# Shaping a minibinder for a Schumannella IrrE N-terminal-like domain-containing protein

A binder for this site must cover a largely nonpolar surface while accommodating the polar groups scattered across it. The target, an IrrE N-terminal-like domain-containing protein from Schumannella, presents helices rich in leucine and alanine beside a proline-containing loop, with histidine, tyrosine and lysine among them.

Target sequence: MIDPWDAARRMGIRVETSAIPEAGRWYDDHRLILLRSGLGPVAERCTLAHELGHAALGHSTSTPRNERTADQWAALRLIDHGQLVRLAAAYPAQPTRWAYELDVTKKLMLAYLSGAADSRSAVRAAPPRDSRLSAPSAGRGR

Starting minibinder: MEIEEAFKSIYEFLNEEYKEKLEEYYERLKKAIESGDERAAYELLIMIGFVGYVDLVEETGDPEKYKRFQEEFGEFFKAVKEELERRSR

The predicted pose of the binder on its target:
Amino acid sequence: MIDPWDAARRMGIRVETSAIPEAGRWYDDHRLILLRSGLGPVAERCTLAHELGHAALGHSTSTPRNERTADQWAALRLIDHGQLVRLAAAYPAQPTRWAYELDVTKKLMLAYLSGAADSRSAVRAAPPRDSRLSAPSAGRGR
Amino acid sequence: MEIEEAFKSIYEFLNEEYKEKLEEYYERLKKAIESGDERAAYELLIMIGFVGYVDLVEETGDPEKYKRFQEEFGEFFKAVKEELERRSR
């Protein structure tokens, strides 16, 4: 489990709030994340982690695959496996309840679950292109 | 064994379209249990419950059936957890 704000600082990524229609945007060429103003704390944290996923995975376009893998990247970092197992034992088959207890969005909880039994191992680690992630922009950099 | 009976109990809740995925996860779960791979076993357990959620909540929207599924799945989860603990002793 990470603090996405601390991760953004360590990655050399600026984070700003803006009146944008989406929850967040990643601008690769400026190393900038915009978060929509007025997000609740859980949504803001999860959105920031999602945009950091675009940066870590080298994304330059907002394709359905890139959105899905950015969600999986964020989910793996915000959701602790051991805590999830304990919640699943206490609240069997209740992913909405697990999301609530873990302070993550339902979207990220479902992204974690959709990827858990798969060979999406590249999502589990930041790519080795890691010197402050030179790279990609969700929705920009094309 | 209790695991197989518990699995059959939850299997019957699902629409046919989702039963194939449930069977796939269960075969992999059995292999994970047999090899002592606790992390994979718990991940597959969680995925089996998630198939029930997708079928009964997102596709069907039958909360009473889902609640019964959750109860039966809870017994299935417990049975697998106990077997994993037994094998680790």

All structures and effects on binding described here are computational predictions, not measurements.

Initially, binder helix 3 lies mainly against the target's helices, while helix 4 meets target A88, A89 and the P92–Q94 loop. Each step mutates the template, meaning the best design so far.

## 1. Y53Q

With Y53Q in helix 3, the modelled interaction gets much weaker. The tyrosine rests against target P95 and hydrogen-bonds to target K106, whereas the glutamine variant cannot be placed reliably. Glutamine can also form hydrogen bonds, so the ring's surface or reach is probably what it lacks. The starting design remains the template.

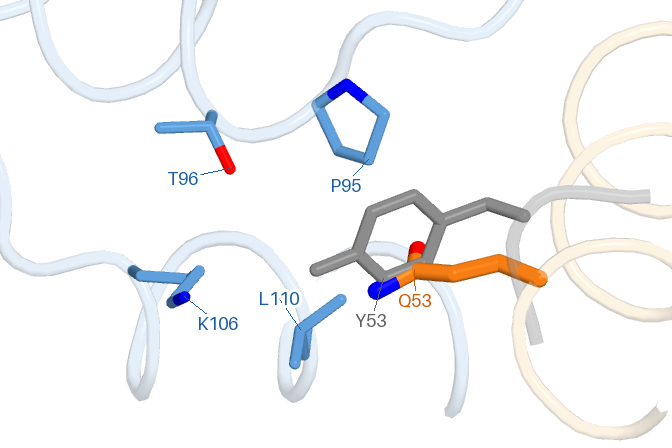
Y53Q beside target P95, T96, K106 and L110, with the old side chain in gray, the new one in orange and target residues in blue. The close-ups each come from a single predicted structure, whose polar contacts are dashed; the text follows the consensus of the predictions, so the two can differ.

## 2. Y66Q and F77V

Together, Y66Q and F77V in helix 4 are predicted to diminish binding sharply and are discarded. Binder Y66 hydrogen-bonds to the backbone of target A93, and binder F77 covers target A88 and A89. The variant has no dependable binding geometry. Shorter side chains may fail to reach these small residues, although neither mutation can be blamed individually.

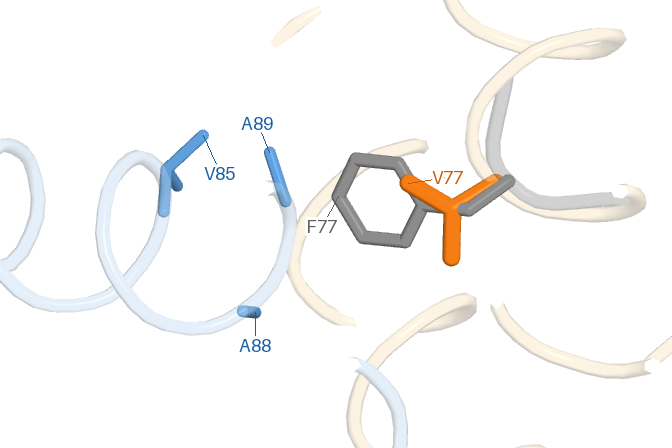
F77V near target V85, A88 and A89, with the variant superposed on the earlier pose.

## 3. F73L

The helix 4 mutation F73L ranks lower, so phenylalanine stays. Its ring contacts target P92 and A93, while leucine reaches only A93. Binder F50 also loses contact with target L110. The smaller side chain appears to cover the loop less completely.

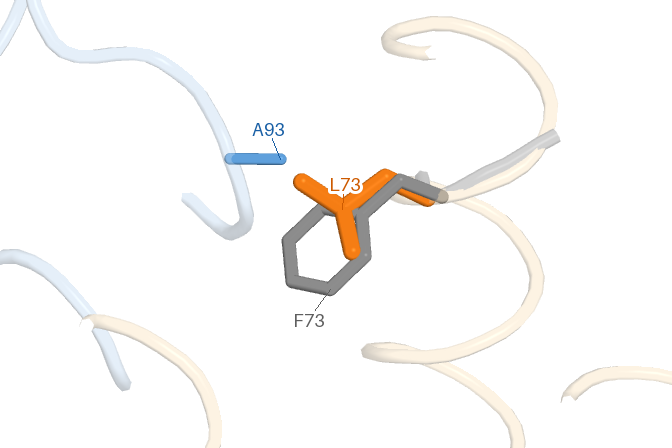
F73L beside target A93, with the old binder superposed on the new pose.

## 4. Y42E and M47L

Combining Y42E and M47L in helix 3 is predicted to boost binding greatly, and both enter the template. Glutamate preserves the tyrosine's contact with target V85 and adds a hydrogen bond to target H81. Leucine, like methionine, lies against target L113. Nearby, binder R39 gains a hydrogen bond to target Y112, and binder E43 meets target Y112 and A116. Either the new polar contacts or the less flexible leucine could account for the gain, and this step cannot separate them.

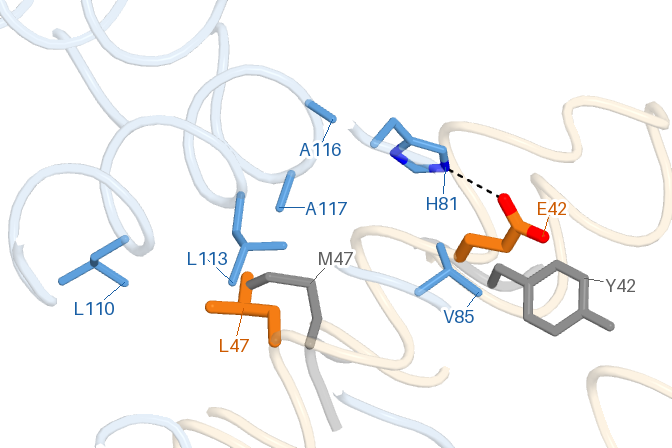
M47L and Y42E with target H81, V85, L110, L113, A116 and A117.

## 5. L44P, Y66A and F77Y

L44P, Y66A and F77Y are jointly predicted to be very harmful, and none is kept. Binder L44 has no steady target contact, but proline there may distort helix 3. In helix 4, alanine cannot reproduce the hydrogen bond from Y66 to target A93, and F77Y adds a hydroxyl to a ring facing target A88 and A89. Without a credible bound arrangement, each explanation remains tentative.

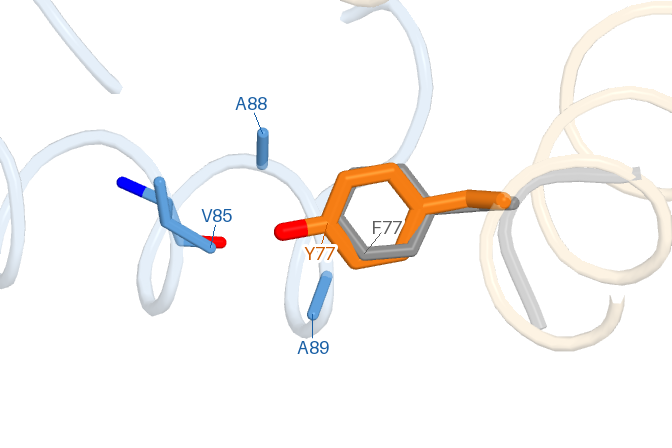
F77Y near target V85, A88 and A89, with the variant overlaid on the earlier pose.

## 6. I3V, F50Y and Y66L

After I3V, F50Y and Y66L, the modelled interaction gets weaker, leaving the template unchanged. Binder position 3, in helix 1, makes no persistent target contact in either form. Tyrosine at binder position 50 retains target P95, L110 and L113 but loses M109, and leucine at 66 gives up the bond to target A93. Binder L47 gains target A117, while binder Y53 loses target T96. A hydroxyl in nonpolar surroundings and the missing hydrogen bond are both plausible costs.

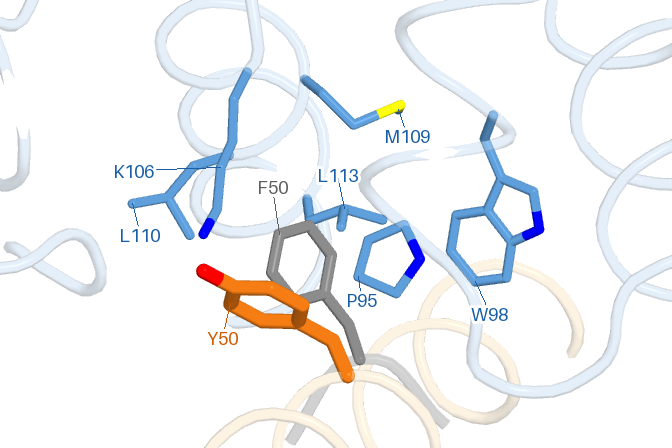
F50Y among target P95, W98, K106, M109, L110 and L113.

## 7. F73W

F73W is predicted to stabilize the complex and joins the template. By this stage the phenylalanine contacts only target P92, whereas tryptophan spans target A88, P92, A93 and W98. Binder Y53 also exchanges its packing against target T96 for a hydrogen bond. Read alongside step 3, this suggests that a broad aromatic surface helps by bridging the target's loop and adjoining helices.

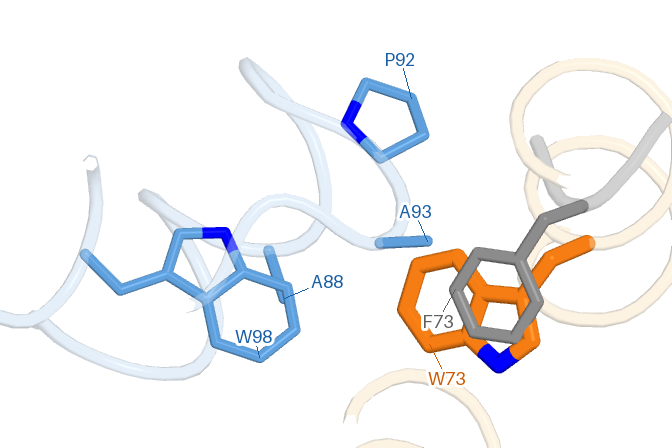
F73W with target A88, P92, A93 and W98.

## 8. L47M

The reversion L47M ranks far lower, and leucine is retained. Leucine sits against target L113, but methionine now turns to target A116. Binder Y66 gains packing with target A93, yet binder R39, I46 and F50 lose their respective contacts with target Y112, L113 and M109. Leucine therefore seems to help seat helix 3 as a whole, and probably contributes to the gain in step 4.

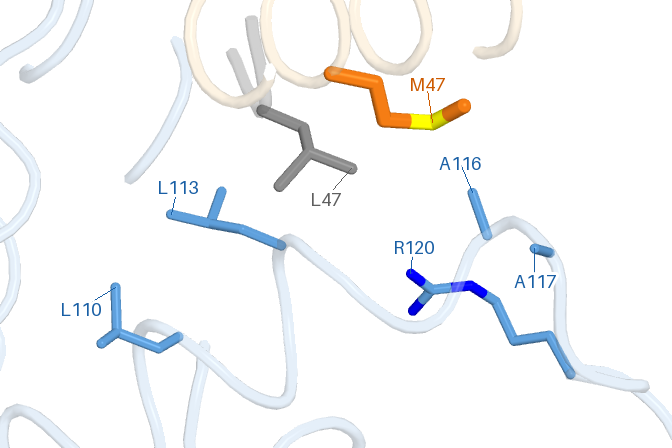
L47M near target L110, L113, A116, A117 and R120.

## 9. K81E

K81E in helix 4 is predicted to be harmless but offers no clear gain, so it is not adopted. Lysine and glutamate both merely graze target V85, which may explain why reversing the charge matters little. Binder Y53 loses its hydrogen bond to target K106 without evident cost.

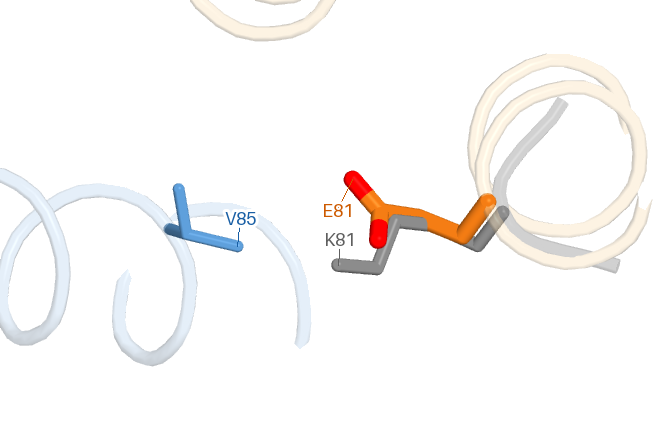
K81E beside target V85.

## 10. I46T and W73K

The pair I46T and W73K is predicted to destabilize the complex severely and is dropped. Binder I46 nestles among target L84, V85, A88, W98 and L113, while binder W73 covers the neighbouring patch out to the loop. No trustworthy pose emerges for the variant. A small polar residue and a charged one presumably suit these hydrophobic surfaces poorly, though their separate costs are unknown.

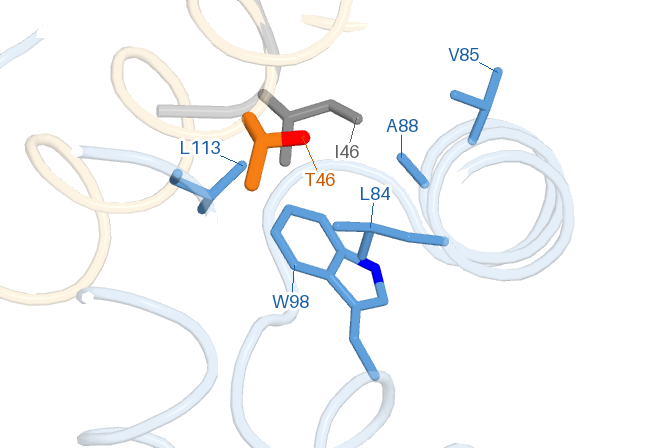
I46T among target L84, V85, A88, W98 and L113, with the variant placed on the earlier pose.

## 11. R28K, G49D and E58G

With R28K, G49D and E58G, the design ranks far lower and the template stands. Binder R28, in helix 2, brushes target A117 and D118. In helix 3, G49 lies just within reach of target A93, and E58 forms a salt bridge with target K106. The variant's placement is uncertain. Aspartate may crowd the loop, while glycine at 58 removes the bridging charge and may loosen the helix.

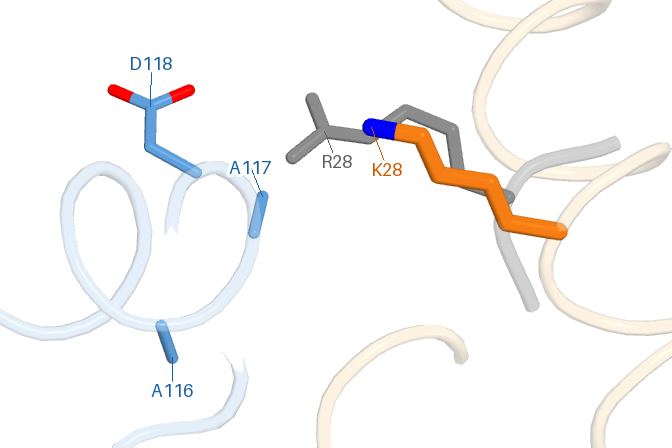
R28K near target A116, A117 and D118.

## 12. Y25W, E43Q and V54E

Y25W, E43Q and V54E together make the modelled interaction stronger, and all are carried forward. Tryptophan in helix 2 keeps the tyrosine's contact with target A117. Glutamine stays against target Y112, adding a hydrogen bond to its backbone and a contact with target A116. Unlike valine, which has no stable partner, binder E54 forms a salt bridge with target K106.

Binder L44, F50 and Y66 also gain packing with target A116, K106 and A93, respectively, while binder Y53 loses its bond to that lysine. An amide donor for the backbone and an acid for the lysine both make chemical sense, but the credit belongs to the set.

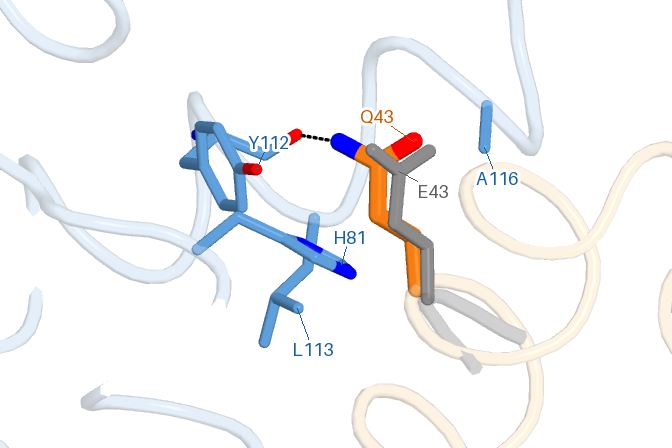
E43Q with target H81, Y112, L113 and A116.

## 13. I46E and G49M

Introducing I46E and G49M is predicted to diminish binding greatly, and neither is kept. The variant finds no convincing position on the target. Glutamate would bring charge into the hydrophobic cluster around target L84 and W98 that isoleucine occupies, and methionine would add bulk where glycine skims target A93. Either could disrupt the fit.

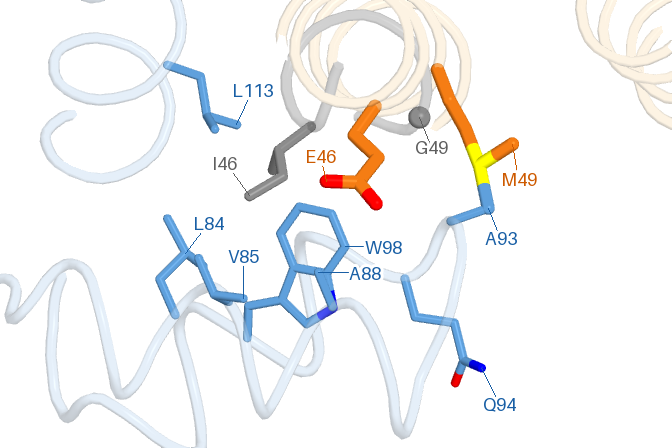
I46E and G49M with target L84, V85, A88, A93, Q94, W98 and L113.

## 14. Q43I, L47I and Y53F

The combination of Q43I, L47I and Y53F is predicted to be harmful and is set aside. Binder I43 touches target H81 and A116 but lacks glutamine's bond to target Y112. Binder I47 still meets target L113. Binder F53 keeps target P95 and reaches K106, but cannot hydrogen-bond to T96. The salt bridge from binder E54 also disappears, as do the contacts of binder L44 with target A116 and A117. Lost polar pairing may explain part of the decline.

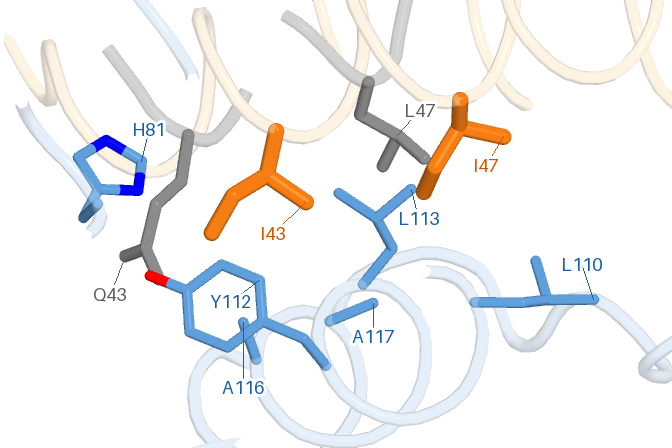
Q43I and L47I near target H81, L110, Y112, L113, A116 and A117.

## 15. E42Y

The reversion E42Y leaves the modelled interaction about the same, and glutamate stays. Tyrosine maintains contact with target V85 while giving up the hydrogen bond to target H81. That bond appears dispensable here, which further points to M47L as the main contributor in step 4.

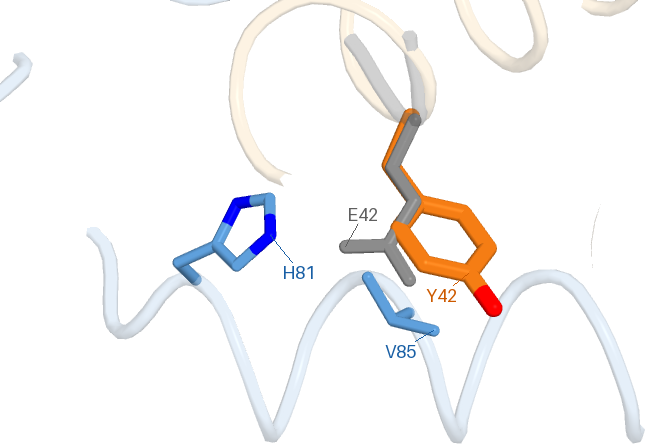
E42Y beside target H81 and V85.

## 16. R39Q and K81D

R39Q with K81D ranks about level with the template and does not replace it. Glutamine reproduces arginine's contact with target H81 and its hydrogen bond to target Y112, suggesting that positive charge is unnecessary here. Aspartate at binder position 81 loses only a marginal contact with target V85.

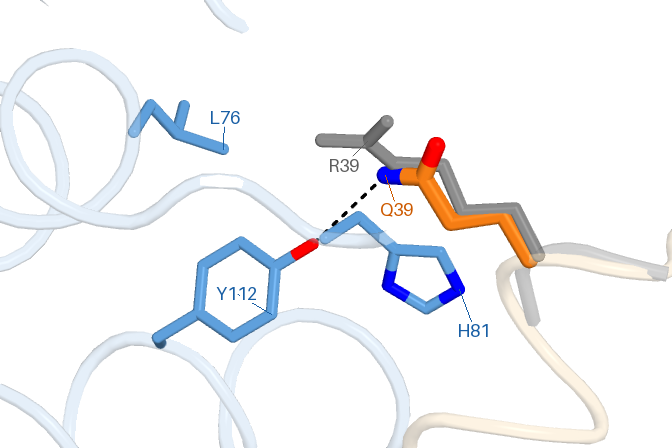
R39Q with target L76, H81 and Y112.

## What the predictions favor

The best design is the template from step 12. It carries Y25W, Y42E, E43Q, M47L, V54E and F73W, ranks far higher than the start, and has a confidently predicted interface.

Final minibinder: MEIEEAFKSIYEFLNEEYKEKLEEWYERLKKAIESGDERAAEQLLILIGFVGYEDLVEETGDPEKYKRFQEEWGEFFKAVKEELERRSR

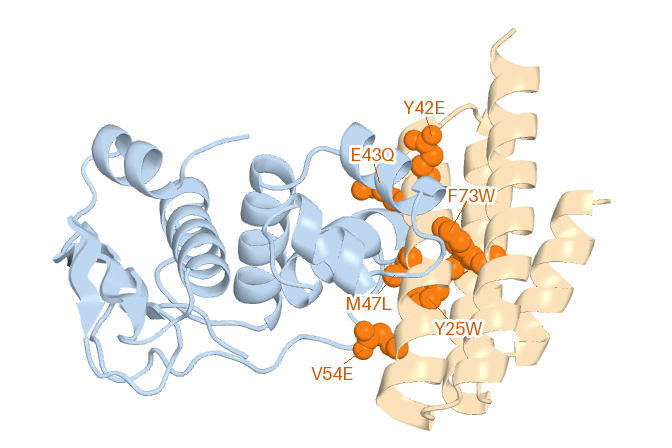
The final complex, with the target in pale blue, the binder in pale orange and side chains that differ from the start as orange spheres.

The predictions favor a closely fitted hydrophobic face on binder helices 3 and 4. Single mutations support leucine over methionine at 47, against target L113; tryptophan at 73, across the target loop; and tyrosine over glutamine at 53, beside target P95. Binder I46, F50 and F77 complete this face, although their evidence comes from combined mutations.

Around that core, and likewise on joint evidence, the favored binder offers hydrogen-bond donors at 43 and 66 to the target backbone, and acids at 54 and 58 to target K106. Binder positions 39, 42 and 81 tolerate the alternatives tried. The lower-ranked variants argue against polar or charged residues at 46, bulk at 49, proline within helix 3, and smaller replacements for the interface's aromatic rings.